The target is an ANTAR domain-containing protein from Rhodococcus globerulus. Its binding site is a largely helical surface with adjoining loops, where hydrophobic and charged side chains lie close together.

Target sequence: MTDRRSGLIASLADREVIEQAQGLIMKRTGFAADLALAFMKAEAAGHSLPVPDLARYIVSKQPYGVRV

Starting minibinder, 79 residues: DLDEAERLVRRARELVKKDSEDAWFIKAGANFLLMLIREVRRAEERSSSPEEKEEVREERKRVIRAAYRNADRAREAQQ

Backbone model:
């Protein structure tokens, strides 16, 4: 139970940051949602990163304000 | 149409200023689109069944739309 709860919480956080990065990509590139996700996956694979880690990097590129 | 999409994507990479915060998104997106364009061309040459041809036609449309949007964003980032 504890492992599943901890895994669920981590999974929810990963999903949230992935969705945030997806929205940022859509805004900045003009990609539709499915293509933005495909782009993120391809970029993560190219850098040998888990998708959530690439998503965190992408989100961190906005220093402040509503840029997304 | 794919040839035009490729030209637009390559132009988008040239137009975006390298110190713009959008530059990474537009350049990385453009490189991804160029890869997809190559894959669509390959799939068009290899597709044989009506189902495969329809799948390739839909992907071609998706990639072309994305190329136009990427070019629009590059123009906006240029100011």
């Amino acid at each position: 139970m504890t492992d599943r709860r901890s895994g669920l919480i981590a999974s929810l956080a990963d999903r949230e940051v992935i969705e945030q990065a997806q929205g940022l990509i859509m805004k900045r590139t003009g990609f539709a949602a499915d293509l933005a996700l495909a782009f993120m996956k391809a970029e993560a694979a190219g850098h040998s990163l888990p998708v959530p880690d690439l998503a965190r990097y992408i989100v961190s590129k906005q220093p402040y304000g509503v840029r997304v | 149409d794919l040839d035009e999409a490729e030209r637009l994507v390559r132009r988008a990479r040239e137009l975006v200023k390298k110190d713009s915060e959008d530059a990474w998104f537009i350049k990385a997106g453009a490189n991804f689109l160029l890869m997809l364009i190559r894959e669509v061309r390959r799939a068009e040459e290899r597709s044989s069944s009506p189902e495969e041809k329809e799948e390739v036609r839909e992907e071609r449309k998706r990639v072309i739309r994305a190329a136009y949007r990427n070019a629009d964003r590059a123009r906006e980032a240029q100011q």

The binder faces the site mainly with its second and third helices. Each variant is made from, and compared with, the parent sequence, meaning the best design so far. All structures and outcomes here are computed, and none has been confirmed by experiment.

Is W24V+F25E something I'd regret ordering, binding-wise?

Prediction: Probably; binding gets far worse. In the parent sequence, these helix 2 rings cover a broad patch: W24 lies against target F39, I58 and K61, and F25 against target L24, I25, R28, I58 and K61. The variant cannot be placed reliably on the target. Shrinking one ring to valine and replacing the other with a charge likely sacrifices too much hydrophobic contact.

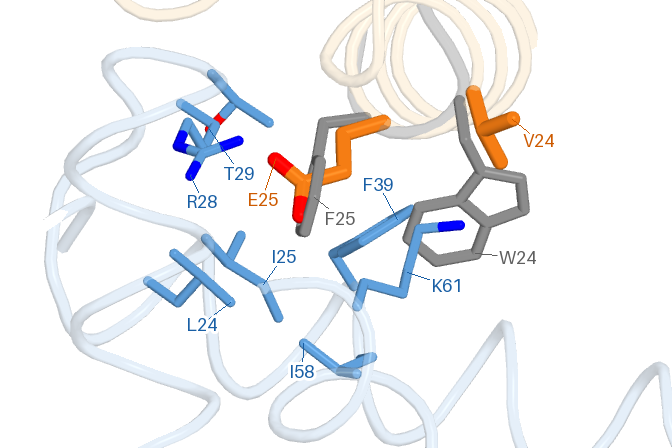
W24V+F25E laid onto the parent sequence's pose near target L24, I25, F39 and I58, with old side chains gray, new ones orange and target residues blue. In every panel, a dashed line is a polar contact in that particular model; the description keeps to bonds found in a majority of the models.

Would you expect F32L+A66P to destabilise the binder–target complex?

Prediction: Yes, the complex is likely destabilised. Binder F32 sits among target F31, L35, A38, F39 and A42, while binder A66 touches target F31. The variant's binding position is uncertain. Leucine may fill the space less fully, and proline may distort helix 3, but their effects cannot be separated.

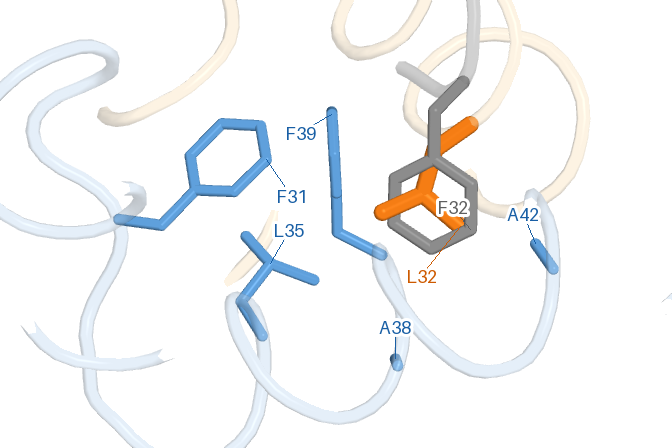
F32L beside target F31, L35, A38, F39 and A42.

Would D22S+L33Y tighten or loosen the grip on the target?

Prediction: Loosen it, by a lot. In helix 2 of the parent sequence, D22 forms a salt bridge with target R28 and L33 rests against target F31. No dependable arrangement emerges for the variant. Tyrosine may be too bulky for the leucine's place, although this pair alone cannot show that.

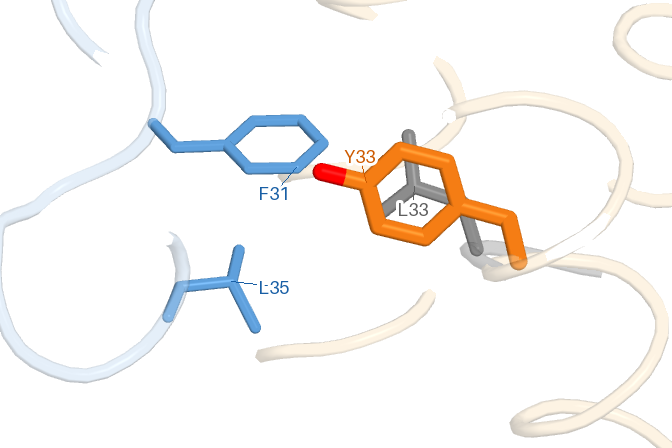
L33Y beside target F31 and L35.

Which label fits D22E+L33A: beneficial, detrimental or neutral?

Prediction: Strongly detrimental. Glutamate keeps the negative charge facing target R28 but extends its reach, while alanine removes most of the side chain that meets target F31. The modelled complex is too uncertain to read new contacts from, but lost hydrophobic cover is a plausible cause.

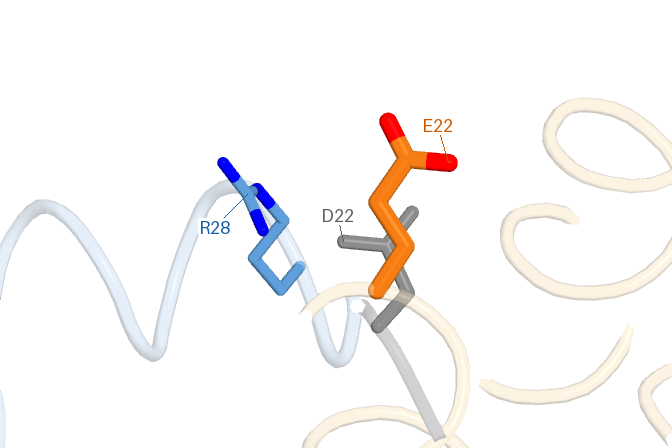
D22E beside target R28.

Would I regret ordering F25E+L33A as a binder?

Prediction: Probably; binding gets much worse. Binder F25 gives way to a charge beside target L24, I25 and I58, and binder L33 is trimmed back from target F31. Again the binder finds no convincing placement, perhaps because two hydrophobic footholds on helix 2 disappear together.

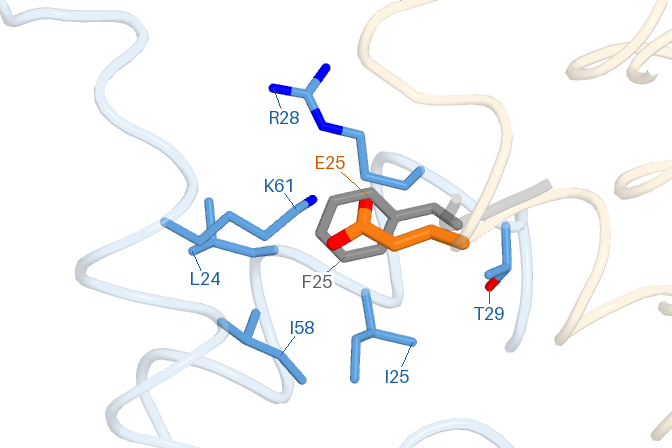
F25E beside target L24, I25, R28 and I58.

Would you expect E21P+D22S to destabilise the complex?

Prediction: No, the complex is likely stabilised, and this variant becomes the parent sequence. Binder P21 keeps the loop's contact with target P63, while S22 only grazes target R28, giving up the salt bridge. Proline may stiffen the loop leading into helix 2, though the contacts do not explain the gain. Since D22S is tolerated here, L33Y is the likelier cause of the earlier D22S+L33Y result.

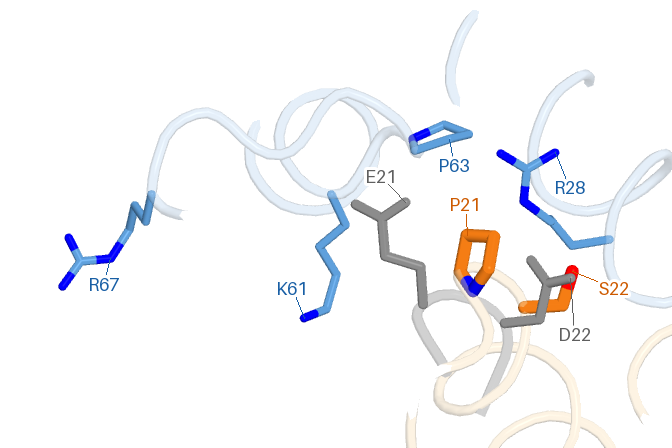
E21P+D22S near target R28, K61 and P63.

Would A66N+Q78A tighten or loosen the grip?

Prediction: Tighten it, so both helix 3 mutations carry forward. Where binder A66 meets only target F31, N66 also reaches target L35 and hydrogen-bonds to the backbone of target A32. Nearby, binder N70 changes how it bonds to the target T29 backbone, and binder R73 trades contact with target R28 for a hydrogen bond to the target M26 backbone. Binder position 78 has no lasting contact either way, which points to A66N without isolating it.

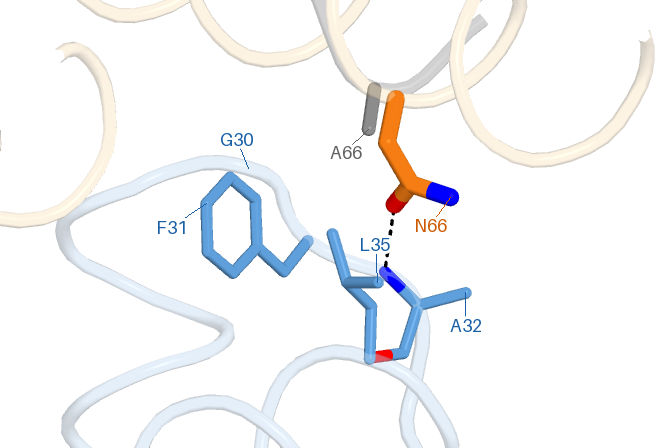
A66N beside target G30, F31, A32 and L35.

Is L33F+N70Q beneficial, detrimental or neutral?

Prediction: Detrimental, by a wide margin. Binder L33 and N70 both touch target F31, and N70 also hydrogen-bonds to the backbone of target T29. The variant yields no trustworthy binding geometry. Both replacements are larger, so crowding around target F31 is one possible reason.

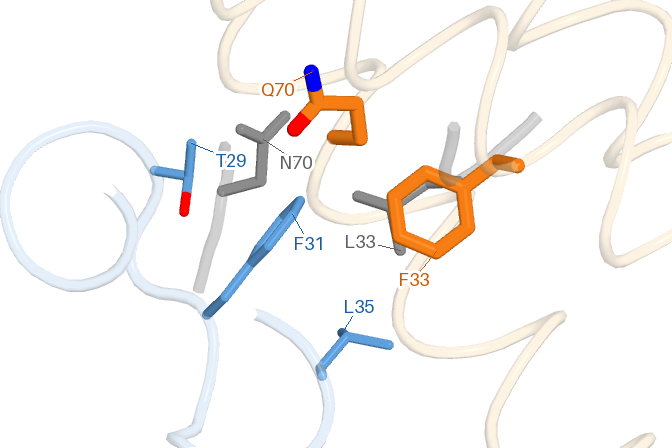
L33F+N70Q near target T29, F31 and L35.

Is A28R+N70L something I'd regret ordering, binding-wise?

Prediction: No, it improves binding, and both mutations join the parent sequence. On helix 2, the new arginine keeps alanine's contact with target F39 and adds a salt bridge to target E43. Its hydrocarbon stem and charged tip seem well matched to a ring beside an acid. Binder L70 lies against target T29 and F31 and bonds to T29 backbone to backbone, which needs no polar side chain. Binder F32 loses touch with target F31, and binder R73 loses its bond to target M26. Either mutation, or both, could supply the gain.

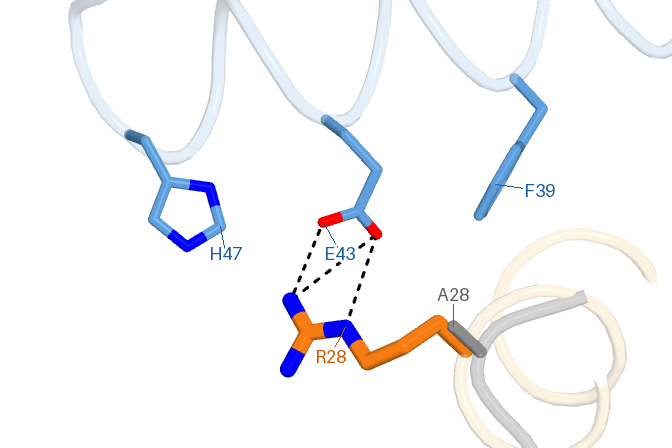
A28R beside target F39, E43 and H47.

Would you expect W24E+R73W to destabilise the complex?

Prediction: Yes, it is likely destabilised. Binder W24 spans target F39, Y57, I58 and K61, whereas glutamate holds on to none of them. Binder W73 preserves arginine's contacts along target K27 to G30, including the hydrogen bond to the K27 backbone. Elsewhere, binder L33 and R62 reach target L35, and binder R28 sits less snugly against target E43. Losing the large ring at position 24 seems the likelier cost.

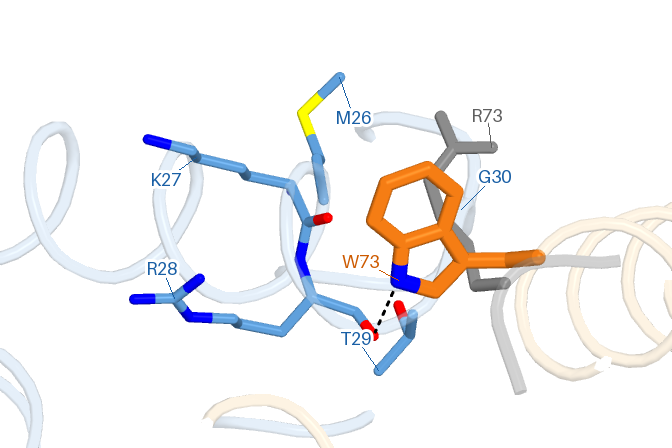
R73W beside target M26, K27, R28, T29 and G30.

Would K18P+P50G tighten or loosen the hold on the target?

Prediction: Neither, likely, and the parent sequence stays as it is. Binder position 18 lies in a loop and position 50 in helix 3. Neither engages the target consistently before or after, which may explain why the swaps matter so little.

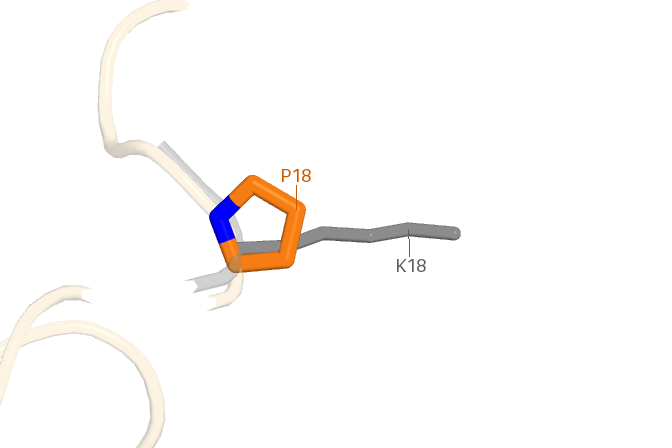
K18P, with no target residue close enough to be drawn.

Which label suits F25V+N66I: beneficial, detrimental or neutral?

Prediction: Detrimental. Binder V25 still meets target I25 and R28 but falls short of L24 and I58, suggesting that this position needs size as well as hydrophobicity. Binder I66 retains target F31 and L35 but loses the hydrogen bond to target A32. Binder W24 also slips off target F39, while binder S22 gains a hydrogen bond to target R28. Both mutations may contribute to the decline.

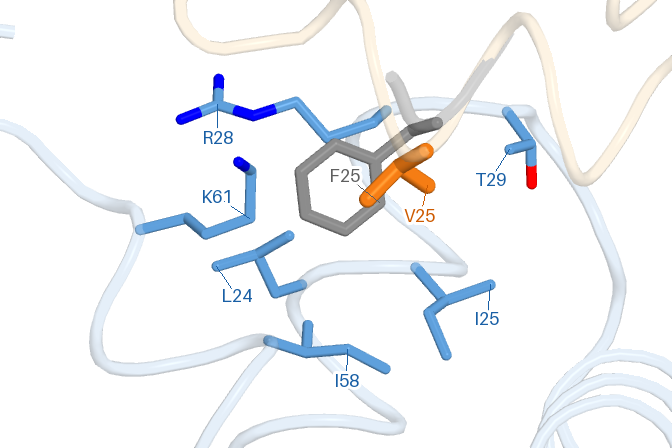
F25V beside target L24, I25, R28 and I58.

Would I regret ordering S22Q+R73V, as far as binding goes?

Prediction: Not really; binding is about unchanged, and neither mutation is kept. Binder V73 touches only target T29, giving up arginine's contacts with target R28 and G30 and its bond to the K27 backbone. Meanwhile, binder Q22 settles against target R28 more fully than serine, and the binder P21 backbone hydrogen-bonds to that same residue. The gains and losses may cancel, or each may be small.

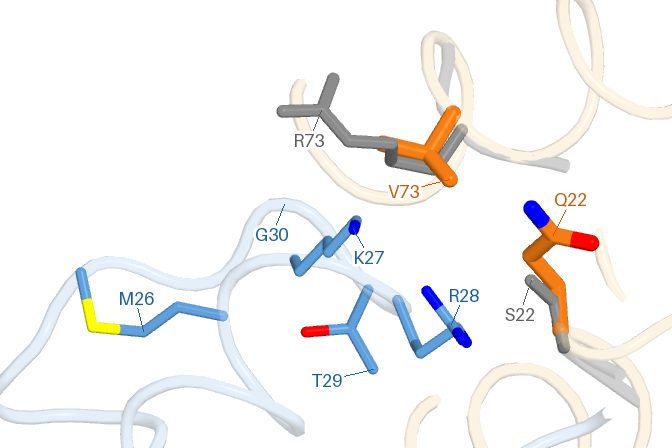
S22Q+R73V near target K27, R28, T29 and G30.

Should we expect L33I+R69L to destabilise the complex?

Prediction: No, stability likely stays the same, and so does the parent sequence. Binder I33 meets target F31 as leucine does, and binder L69 takes over arginine's contact with target G30, although binder L70 loses its packing against target T29. Variants with alanine, phenylalanine or tyrosine at position 33 all fare far worse, so a medium aliphatic side chain seems to fit best, bearing in mind that each carries a second mutation.

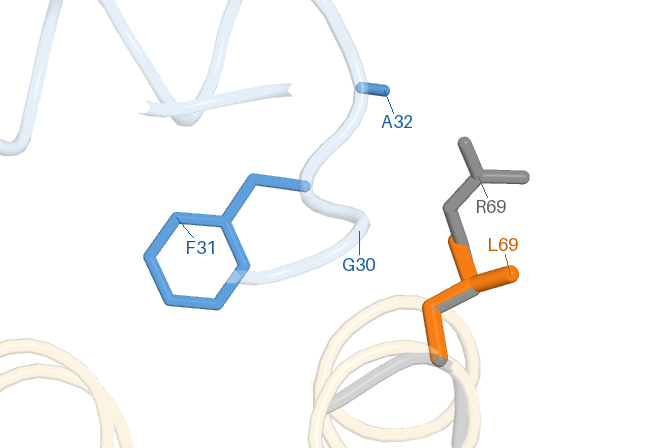
R69L beside target G30, F31 and A32.

Would P21E+L70V tighten or loosen the grip?

Prediction: Probably neither, so the pair is not carried forward. Binder E21 keeps proline's contact with target P63 and forms a salt bridge with target R28. Binder V70 stays on target F31 but loses both contact and backbone bond with target T29, while binder L33 picks up target L35. A new charge pair may offset the smaller side chain. Evidently the modelled interface can do without proline at 21.

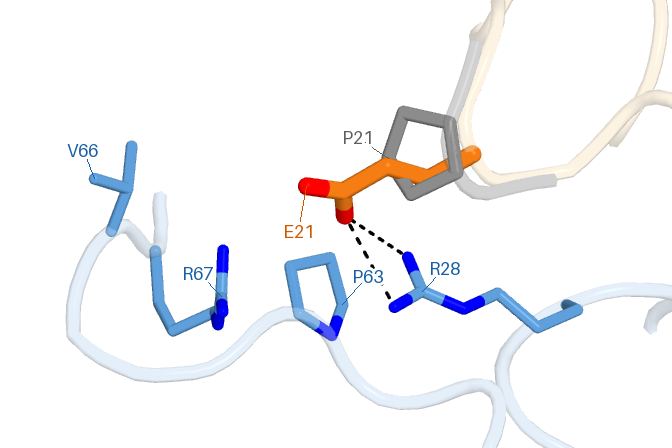
P21E near target R28, P63, V66 and R67.

How would you label F25G+R28L: beneficial, detrimental or neutral?

Prediction: Severely detrimental. Binder G25 abandons target L24, I25, R28 and I58 and merely brushes T29. Binder L28 still meets target F39 but cannot form the salt bridge to target E43. Binder W24 loses target F39, while binder R69 gains target F31. An uncovered hydrophobic patch, a missing charge pair and glycine's tendency to weaken helices could all play a part.

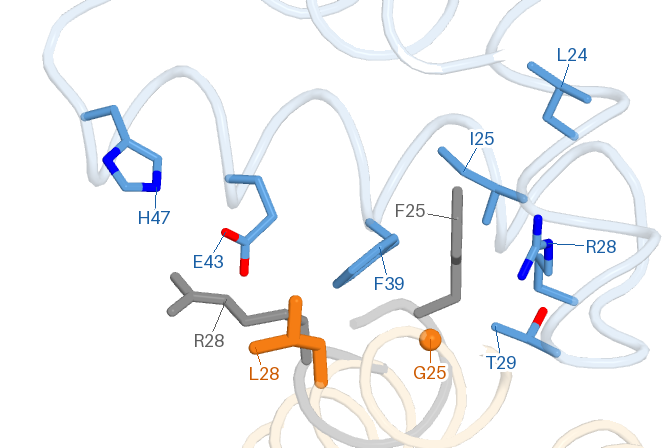
F25G+R28L near target L24, I25, T29, F39 and E43.

Is R62A+D72L an order I'd regret, binding-wise?

Prediction: Not really; binding is essentially unchanged, and the parent sequence stands. Alanine removes the salt bridge from binder R62 to target D34, and binder position 72, also in helix 3, makes no persistent contact in either form. That bridge appears dispensable, as charge pairs often are when water competes for them.

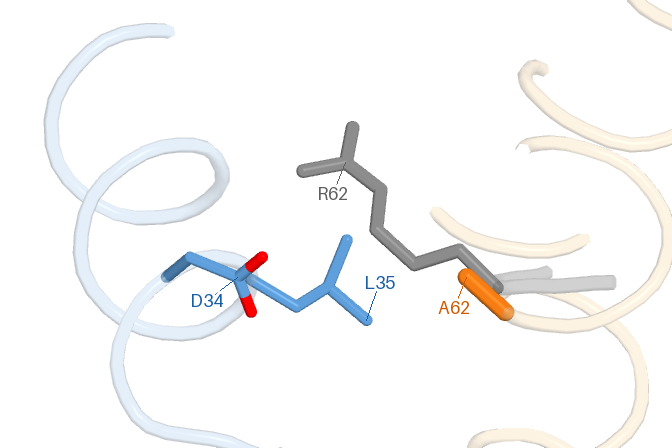
R62A beside target D34 and L35.

Would you expect P21N+L36R to destabilise the complex?

Prediction: No, its stability likely stays about the same, and the pair is not adopted. Binder P21 rests against target R28 and P63, while asparagine only skims those residues and target Y64. Binder position 36, in helix 2, grazes target L35 as leucine, and L35 and A38 as arginine. Both positions seem peripheral enough to accept different chemistry.

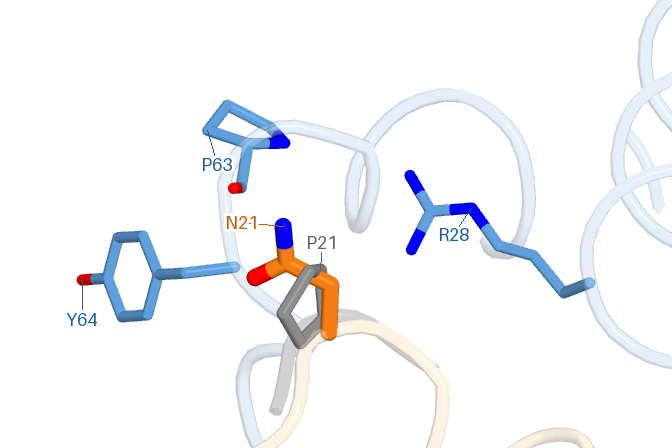
P21N near target R28, P63 and Y64.

The best design overall carries E21P+D22S+A28R+A66N+N70L+Q78A. It is predicted to bind far better than the starting design, and its interface is modelled with confidence.

Final sequence: DLDEAERLVRRARELVKKDSPSAWFIKRGANFLLMLIREVRRAEERSSSPEEKEEVREERKRVIRNAYRLADRAREAAQ

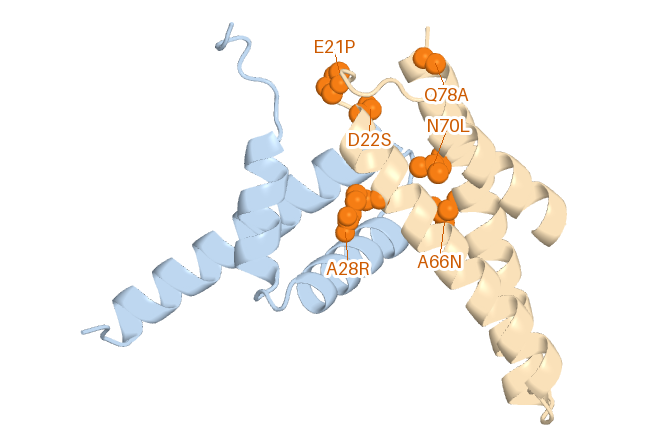
The whole final complex, with the target pale blue, the binder pale orange and side chains that differ from the start shown as orange spheres.

For this target, the predictions favor an aromatic core on binder helix 2: W24 against target F39, Y57, I58 and K61; F25 against target L24, I25 and I58; and F32 against target L35, A38, F39 and A42. Beside that core, they favor leucine or isoleucine at binder position 33 for target F31, and arginine at binder position 28 to cross target F39 and pair with E43.

On helix 3, they favor residues that combine contact with target F31 and a hydrogen bond to the nearby target backbone, as binder N66 and L70 do. The edges look more forgiving: binder positions 21, 22, 36, 62, 69 and 73 each accept a replacement, and neither starting salt bridge appears necessary.

Because the mutations come in pairs, these single-position preferences are inferences. With that caution, the predictions argue against shrinking the core rings or replacing them with acids, against alanine or an aromatic ring at binder position 33, and against proline at binder position 66.